Side-chain replacements in an antibody Fv against an Hsp20 protein

The target was an Hsp20/alpha crystallin family protein from Methanoculleus.

Target sequence: MEPTVEIYTTDNDVTVAADLPGFEEHEIRLLFINGTLTIIAGESQVASIDLPPVDPDSMESRYRHGVLEVRFSRGRPIRID

Starting Fv, with VH and VL each numbered sequentially: VH: EVQLVESGGGLVQPGGSLRLSCAASGFTLSKYNIHWVRQAPGKGLEWVAYINTGNGDTYYADSVKGRFTISADTSKNTAYLQMNSLRAEDTAVYYCAREVRAIAGPAPEFDYWGQGTLVTVSS VL: DIQMTQSPSSLSASVGDRVTITCRASQSVSKYLAWYQQKPGKAPKLLIYSTSILQSGVPSRFSGSRSGTDFTLTISSLQPEDFATYYCQQLSGNNTFTFGQGTKVEIK

Co-folded model of the target and the binder:
């Protein structure tokens, strides 16, 4: 079954949900670099997602029943002169 | 916005001690692993140590173990490298670097680096 | 502990040349390898992460790949701003890290 990735945005949060059936939590690696979330499961990159503005320091994850959830707080707007 | 600024380098005699500082701004230090990497003049990069600032765990290269101590003061958003029993081969530019946000273990990807501070160990 | 042997240690090339740099791990290791570019008097800059993913702003002429314990950085058509020293880094086990020795790319 192919991984499915969805992005949910509220006023306060950005949440990324990924279906990763067949993977244990210790097989999942998350990297957040320059606004891009990279999800690796086992030995494969399953997603590389450019997120809307988020606070990188707020990154949290949870993995239950084969579903990965990564949550960020909305970032402050980028200042424009 | 994200900046790392090293300080505390200088000239020191063999057997001496020196403490380096890595002042962080634009991010919360306690959320990131912080590394020290050194580069002897005209030579390549050598990884030295890191601290998991969230839980306080520290790790060292064999070449410095027992002589160097990495620490962090999260209230000052600053990491430190205490260097004791210095030797000539410790002469290098010392960089601090921030490991990317990663979950499930440490990562070799360091996305922000300071400008470096020179340590010279010479008679 | 894992050792990273980087080759060549230096090379001379002309603008437009294809350049290949290799890091070999002494043992089978994770797929997580980073490539850095360093210009004289500057701190290193992360170029490629997770073996093959280009950092934002890195030109598409750069690519990274893996075959077993061999990791390769390729520059498909060398440009004047690419003359620099390149380093790989990987986890060496026991929460420690190892840089390759570096490859200096010079103007022919």
């Amino acid at each position: 079954m192919e991984p499915t990735v969805e992005i949910y945005t509220t006023d306060n949060d950005v949440t990324v949900a990924a279906d990763l059936p067949g993977f244990e939590e210790h097989e999942i690696r998350l990297l957040f670099i320059n606004g891009t979330l990279t999800i690796i499961a086992g030995e494969s990159q399953v997603a590389s997602i450019d997120l809307p503005p988020v606070d990188p320091d707020s990154m949290e994850s949870r993995y239950r029943h084969g579903v990965l959830e990564v949550r960020f707080s909305r970032g402050r707007p980028i200042r424009i002169d | 916005e994200v900046q790392l600024v090293e300080s505390g380098g200088g000239l020191v005699q063999p057997g001496g001690s020196l403490r380096l500082s890595c002042a962080a701004s634009g991010f919360t230090l306690s959320k990131y692993n912080i590394h020290w990497v050194r580069q002897a003049p005209g030579k390549g990069l050598e990884w030295v140590a890191y601290i998991n600032t969230g839980n306080g765990d520290t790790y060292y290269a064999d070449s410095v173990k027992g002589r160097f101590t990495i620490s962090a003061d999260t209230s000052k958003n600053t990491a430190y490298l205490q260097m004791n029993s210095l030797r000539a081969e410790d002469t290098a530019v010392y960089y601090c670097a921030r490991e990317v946000r990663a979950i499930a273990g440490p990562a070799p990807e360091f996305d922000y680096w300071g400008q470096g501070t020179l340590v010279t160990v010479s008679s | 502990d894992i050792q990273m042997t980087q080759s060549p240690s230096s090379l001379s090339a002309s603008v437009g040349d294809r350049v290949t740099i290799t890091c070999r791990a002494s043992q089978s290791v994770s797929k997580y390898l980073a490539w850095y570019q360093q210009k004289p008097g500057k701190a290193p800059k992360l170029l490629i992460y997770s073996t093959s993913i280009l950092q934002s702003g890195v030109p598409s002429r750069f690519s990274g790949s893996r075959s077993g314990t061999d990791f390769t950085l390729t520059i498909s058509s060398l440009q004047p701003e690419d003359f620099a020293t390149y380093y790989c880094q990987q986890l060496s086990g026991n929460n420690t890290f190892t840089f390759g020795q570096g490859t200096k790319v010079e103007i022919k």

All structures and binding outcomes described here were computed, and none was checked by experiment.

The first step changed VL S to R at position 52, and predicted binding was weaker. This CDR-L2 serine had no steady contact with the target, and the arginine variant could not be placed reliably, so the contacts did not explain the decline. The starting Fv remained the working design.

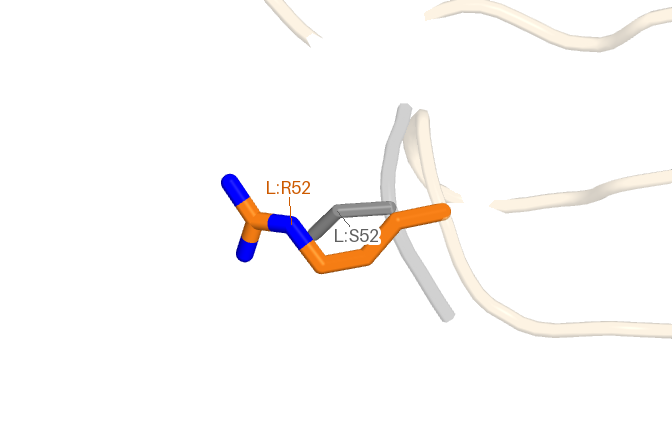
VL S to R at position 52, with the old side chain gray and the new one orange; target residues, blue in close-ups, were too distant to draw. Dashes in these pictures mark polar contacts in a single prediction; only those that persist from model to model count as bonds in the text.

Changing VH V to E at position 100 made predicted binding much weaker. The CDR-H3 valine had rested against target I33, whereas glutamate gave no dependable model of the complex. A charge was probably poorly tolerated beside that hydrophobic side chain, and valine was kept.

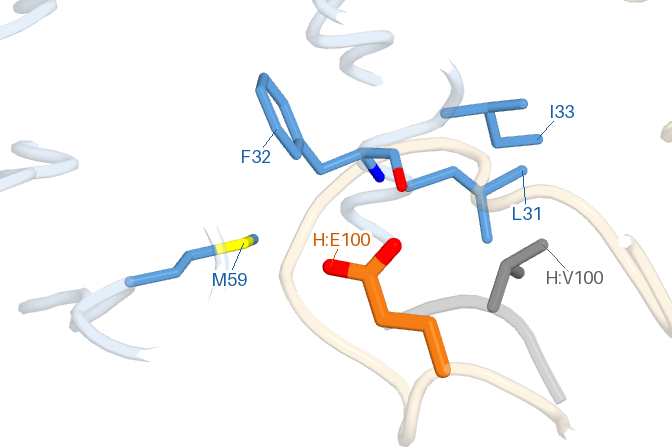
VH V to E at position 100, overlaid on the earlier pose, with target L31, F32, I33 and M59.

The next replacement, VH A to Y at position 102, also gave much weaker predicted binding and was dropped. The alanine, in CDR-H3, had only grazed target L30 and L31. The variant's binding position was uncertain, but there may have been too little room for an aromatic ring.

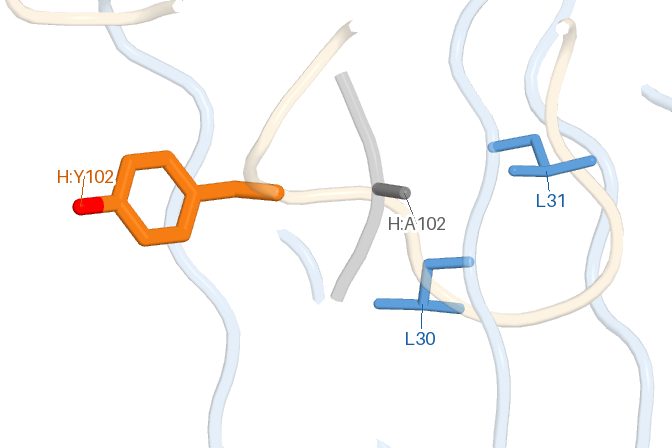
VH A to Y at position 102, overlaid on the earlier pose, with target L30 and L31.

With VH R to P at position 101, predicted binding was much weaker. This CDR-H3 arginine had formed a backbone-to-backbone hydrogen bond with target F32, and it both lay against target M59 and hydrogen-bonded to that residue's backbone. No reliable complex emerged with proline, which lacks an amide hydrogen and could have disrupted the pairing with the target strand. Arginine stayed.

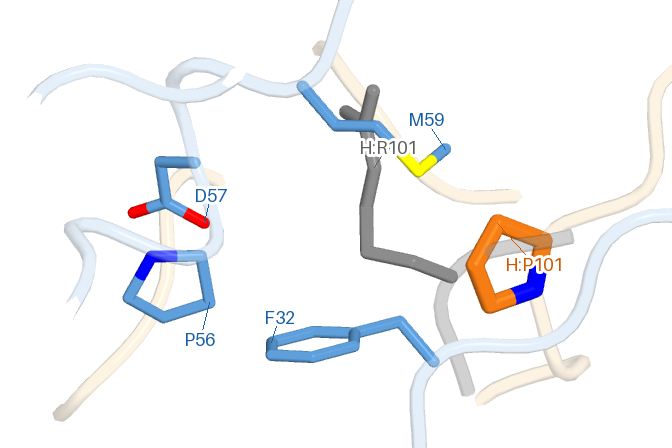
VH R to P at position 101, with target F32, P56, D57 and M59.

VH E to S at position 109 likewise left predicted binding far weaker. The CDR-H3 glutamate had formed a salt bridge with target R29, which a short, neutral serine could not reproduce. That loss plausibly explained why the variant had no well-defined placement, and glutamate was retained.

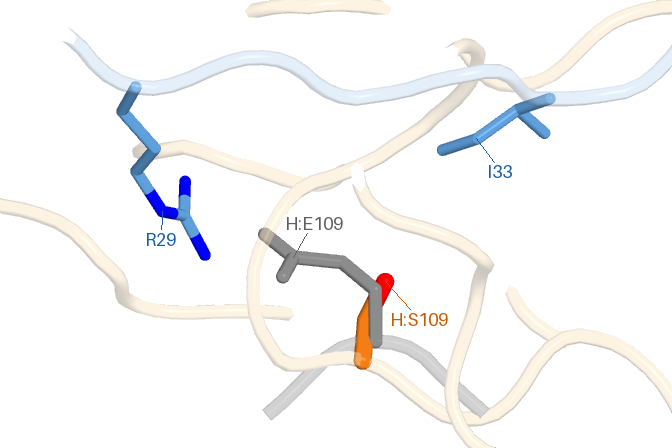
VH E to S at position 109, overlaid on the earlier pose, with target R29 and I33.

In CDR-L1, VL Y to R at position 32 produced much weaker predicted binding and was discarded. The tyrosine had leaned on target R29 and I40. Arginine gave no trustworthy bound model, possibly because it brought a second positive charge close to target R29.

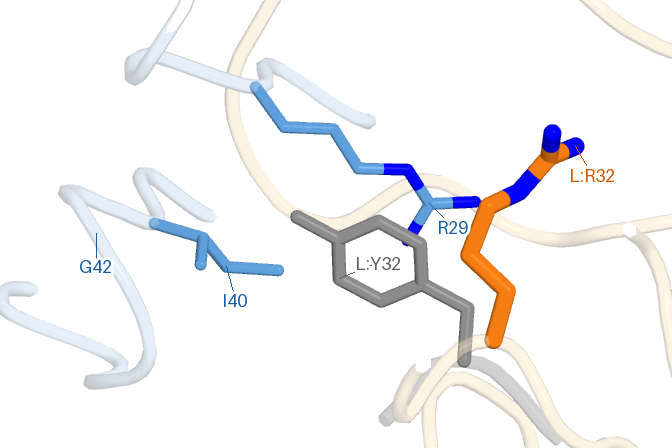
VL Y to R at position 32, overlaid on the earlier pose, with target R29, I40 and G42.

At the same site, VL Y to G at position 32 made predicted binding stronger. Glycine gave up the tyrosine's packing and only brushed target R29. However, VL K31 shifted its packing from target E43 to R29, and VL Q55 gained contact with target I33. Removing the ring may have let VL settle more favorably. The glycine entered the working design.

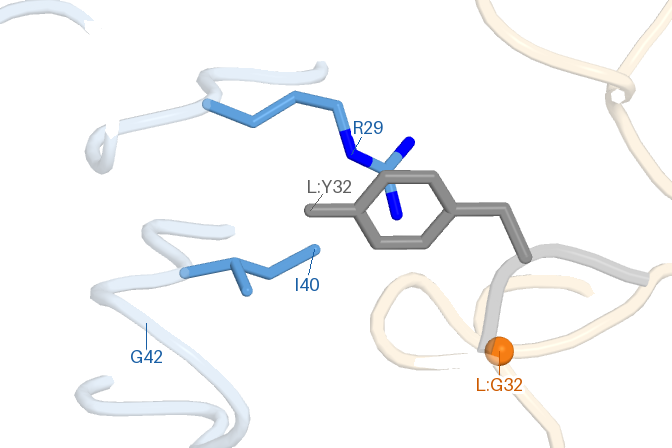
VL Y to G at position 32, with target R29, I40 and G42.

After VH P to W at position 106, predicted binding was much weaker. The proline had made only marginal contact with target R29, and the tryptophan variant could not be positioned with confidence. Proline, which was kept, may have mattered mainly for the shape of CDR-H3.

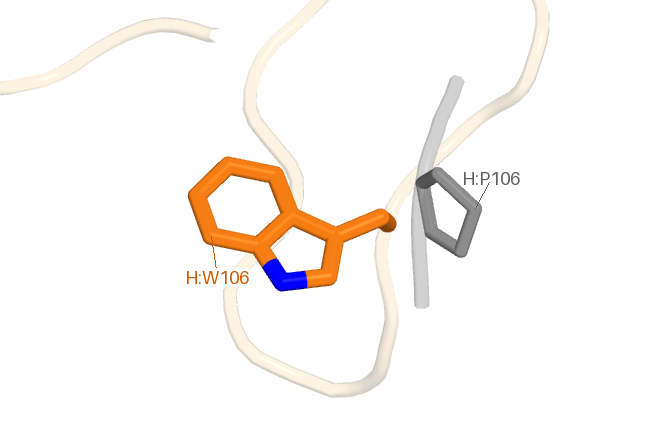
VH P to W at position 106, with no target residue near enough to draw.

VH I to V at position 103 left predicted binding essentially unchanged. The CDR-H3 isoleucine had paired its backbone with target L30 and nestled against target L30, M59, E60 and S61. Valine preserved only the L30 packing, and the packing of VL K31 on target R29 and VL Q55 on target I33 also disappeared. The contacts did not explain why these losses cost so little. The working design kept isoleucine.

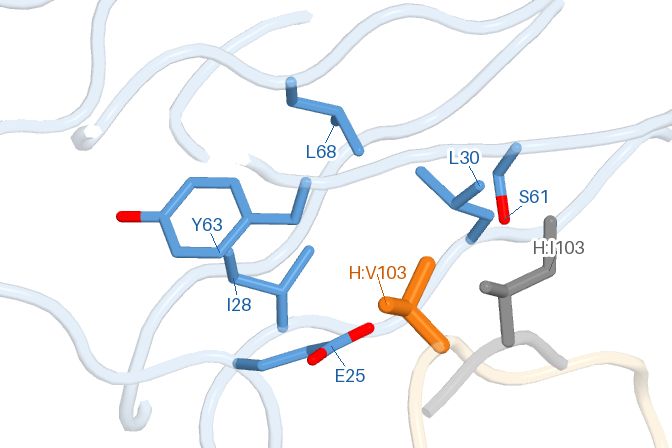
VH I to V at position 103, with the old binder overlaid on the new pose near target I28, L30, S61 and Y63.

One residue further along CDR-H3, VH A to P at position 104 made predicted binding much stronger. Alanine had skimmed target E25, I28 and R29, while proline sat firmly against R29. VH R101 lost its packing on target M59, and VL S56 lost a hydrogen bond to target N34. Because proline restricts the backbone, it may have held the loop in a shape suited to the target strand, outweighing those losses. It was carried forward.

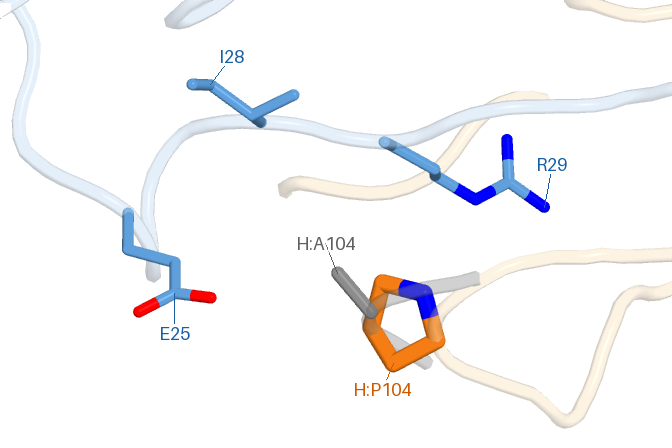
VH A to P at position 104, with target E25, I28 and R29.

The following step, VL G to I at position 32, made little difference to predicted binding. Isoleucine turned glycine's slight touch on target R29 into packing. VL S50 gained a hydrogen bond to target R29 and VL R66 a salt bridge with target E43, while VL I53 lost contact with target T38. The site thus appeared to tolerate an aliphatic side chain without benefiting from it, and glycine remained.

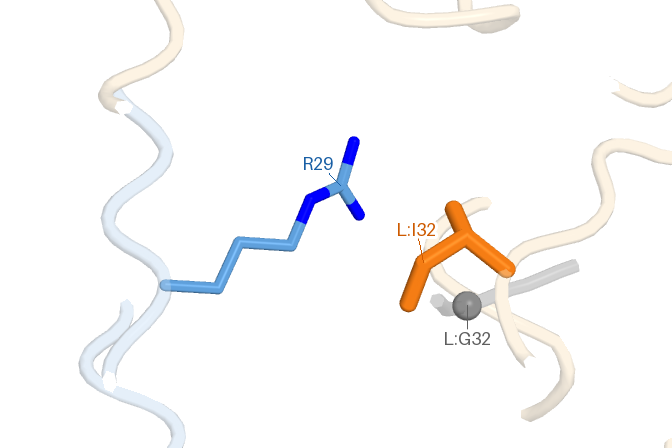
VL G to I at position 32, with target R29.

When VH was changed from P to M at position 104, predicted binding became much weaker. Methionine traded proline's contact with target R29 for packing against target E25, I28, L30 and L68. VH R101 regained its packing on target M59, VL K31 and S50 gained hydrogen bonds to target R29 and Q45 respectively, and VL I53 lost contact with target T38. A decline despite broader contact suggested that proline's rigidity mattered more than reach, and proline was retained.

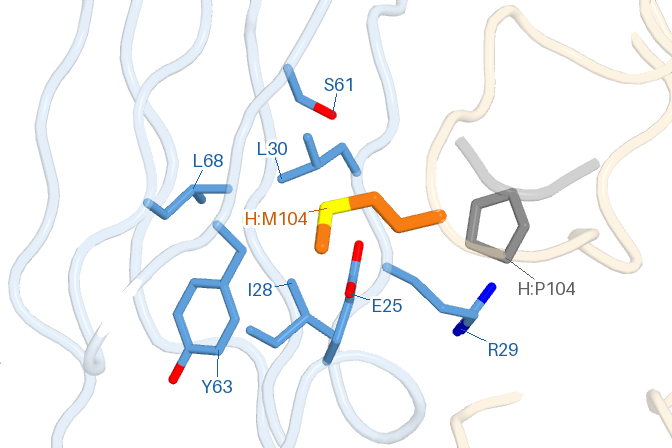
VH P to M at position 104, with target E25, I28, R29, L30 and L68.

In CDR-H1, VH Y to R at position 32 gave stronger predicted binding. The tyrosine's hydrogen bond to D57, in a target helix, became a salt bridge, and this charge pairing probably accounted for the gain. VH R101 recovered its packing on target M59 but lost a hydrogen bond to the target P56 backbone, and VL I53 lost contact with target T38. The arginine joined the working design.

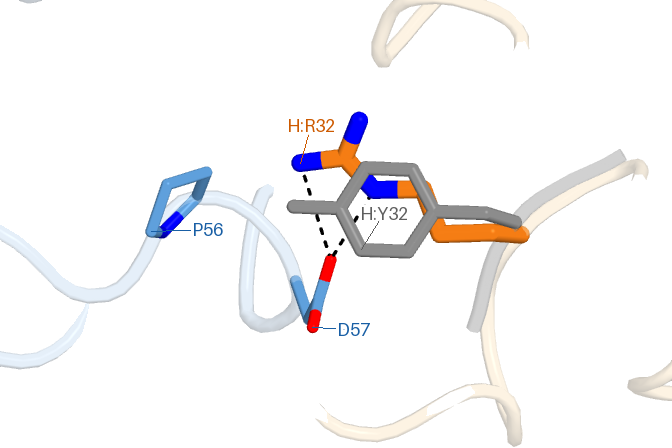
VH Y to R at position 32, with target P56 and D57.

With VL S to T at position 50, predicted binding held about level. The CDR-L2 serine had lightly touched target R29, L31 and I40. Threonine, larger by a methyl group, hydrogen-bonded to R29 and pressed against I40, but VL Y49 lost its packing on target L31. These effects may have offset each other, and serine was kept.

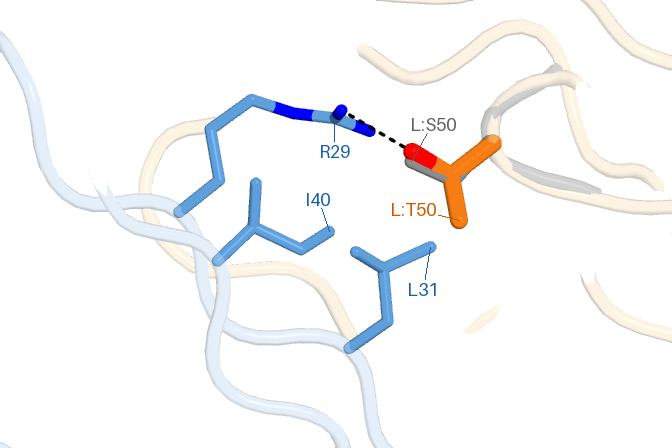
VL S to T at position 50, with target R29, L31 and I40.

Also in CDR-L2, VL Q to L at position 55 left predicted binding about the same and was not adopted. Glutamine had hydrogen-bonded to target N34, whereas the nonpolar leucine made only glancing contact with target I33 and N34. That hydrogen bond therefore seemed dispensable.

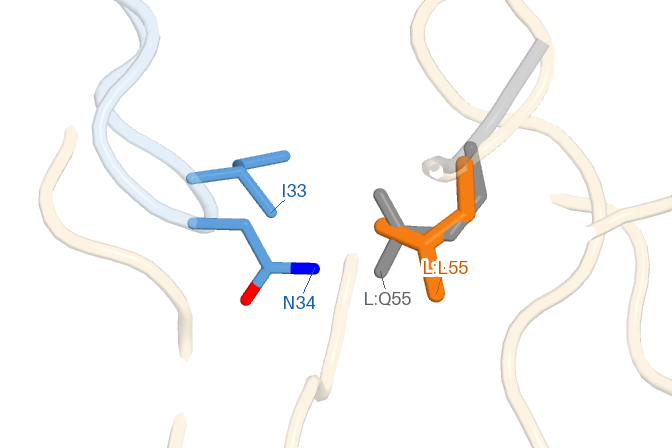
VL Q to L at position 55, with target I33 and N34.

VH R to S at position 101 resulted in much weaker predicted binding. The arginine had engaged target F32 and M59, and serine yielded no credible complex. Since serine can form ordinary backbone hydrogen bonds, this result and the earlier one with proline suggested that the long, charged side chain itself was needed. Arginine stayed in place.

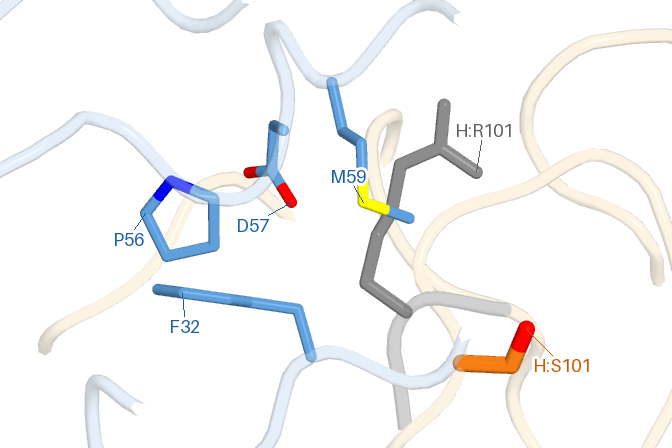
VH R to S at position 101, overlaid on the earlier pose, with target F32, P56, D57 and M59.

The best design combined VL Y to G at position 32, VH A to P at position 104 and VH Y to R at position 32. Its interface was modelled with confidence, and its predicted binding was much stronger than that of the starting Fv.

Final sequence: VH: EVQLVESGGGLVQPGGSLRLSCAASGFTLSKRNIHWVRQAPGKGLEWVAYINTGNGDTYYADSVKGRFTISADTSKNTAYLQMNSLRAEDTAVYYCAREVRAIPGPAPEFDYWGQGTLVTVSS VL: DIQMTQSPSSLSASVGDRVTITCRASQSVSKGLAWYQQKPGKAPKLLIYSTSILQSGVPSRFSGSRSGTDFTLTISSLQPEDFATYYCQQLSGNNTFTFGQGTKVEIK

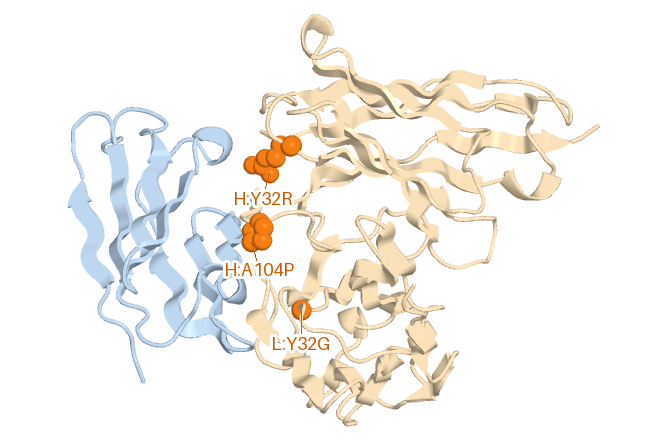
The final complex, with the target pale blue, the Fv pale orange and side chains that differ from the start as orange spheres.

Overall, the predictions favored a CDR-H3 whose backbone paired with target L30 and F32 through VH I103 and R101. Within that loop, they favored hydrophobic V100 against target I33, a small residue at 102, isoleucine or valine at 103, arginine at 101 beside target M59, and acidic E109 opposite target R29. Prolines were preferred at VH 104 and 106, probably for loop shape, as was a positive charge at VH 32 facing target D57.

In VL, framework Y49 covered target L31, I33 and T38, although it was never varied. Glycine or isoleucine suited VL 32, and the replacements at VL 50 and 55 mattered little. The predictions disfavored arginine at VL 32 or 52, a negative charge at VH 100, bulky replacements at VH 102, 104 or 106, and removal of the charged side chain at VH 101 or 109.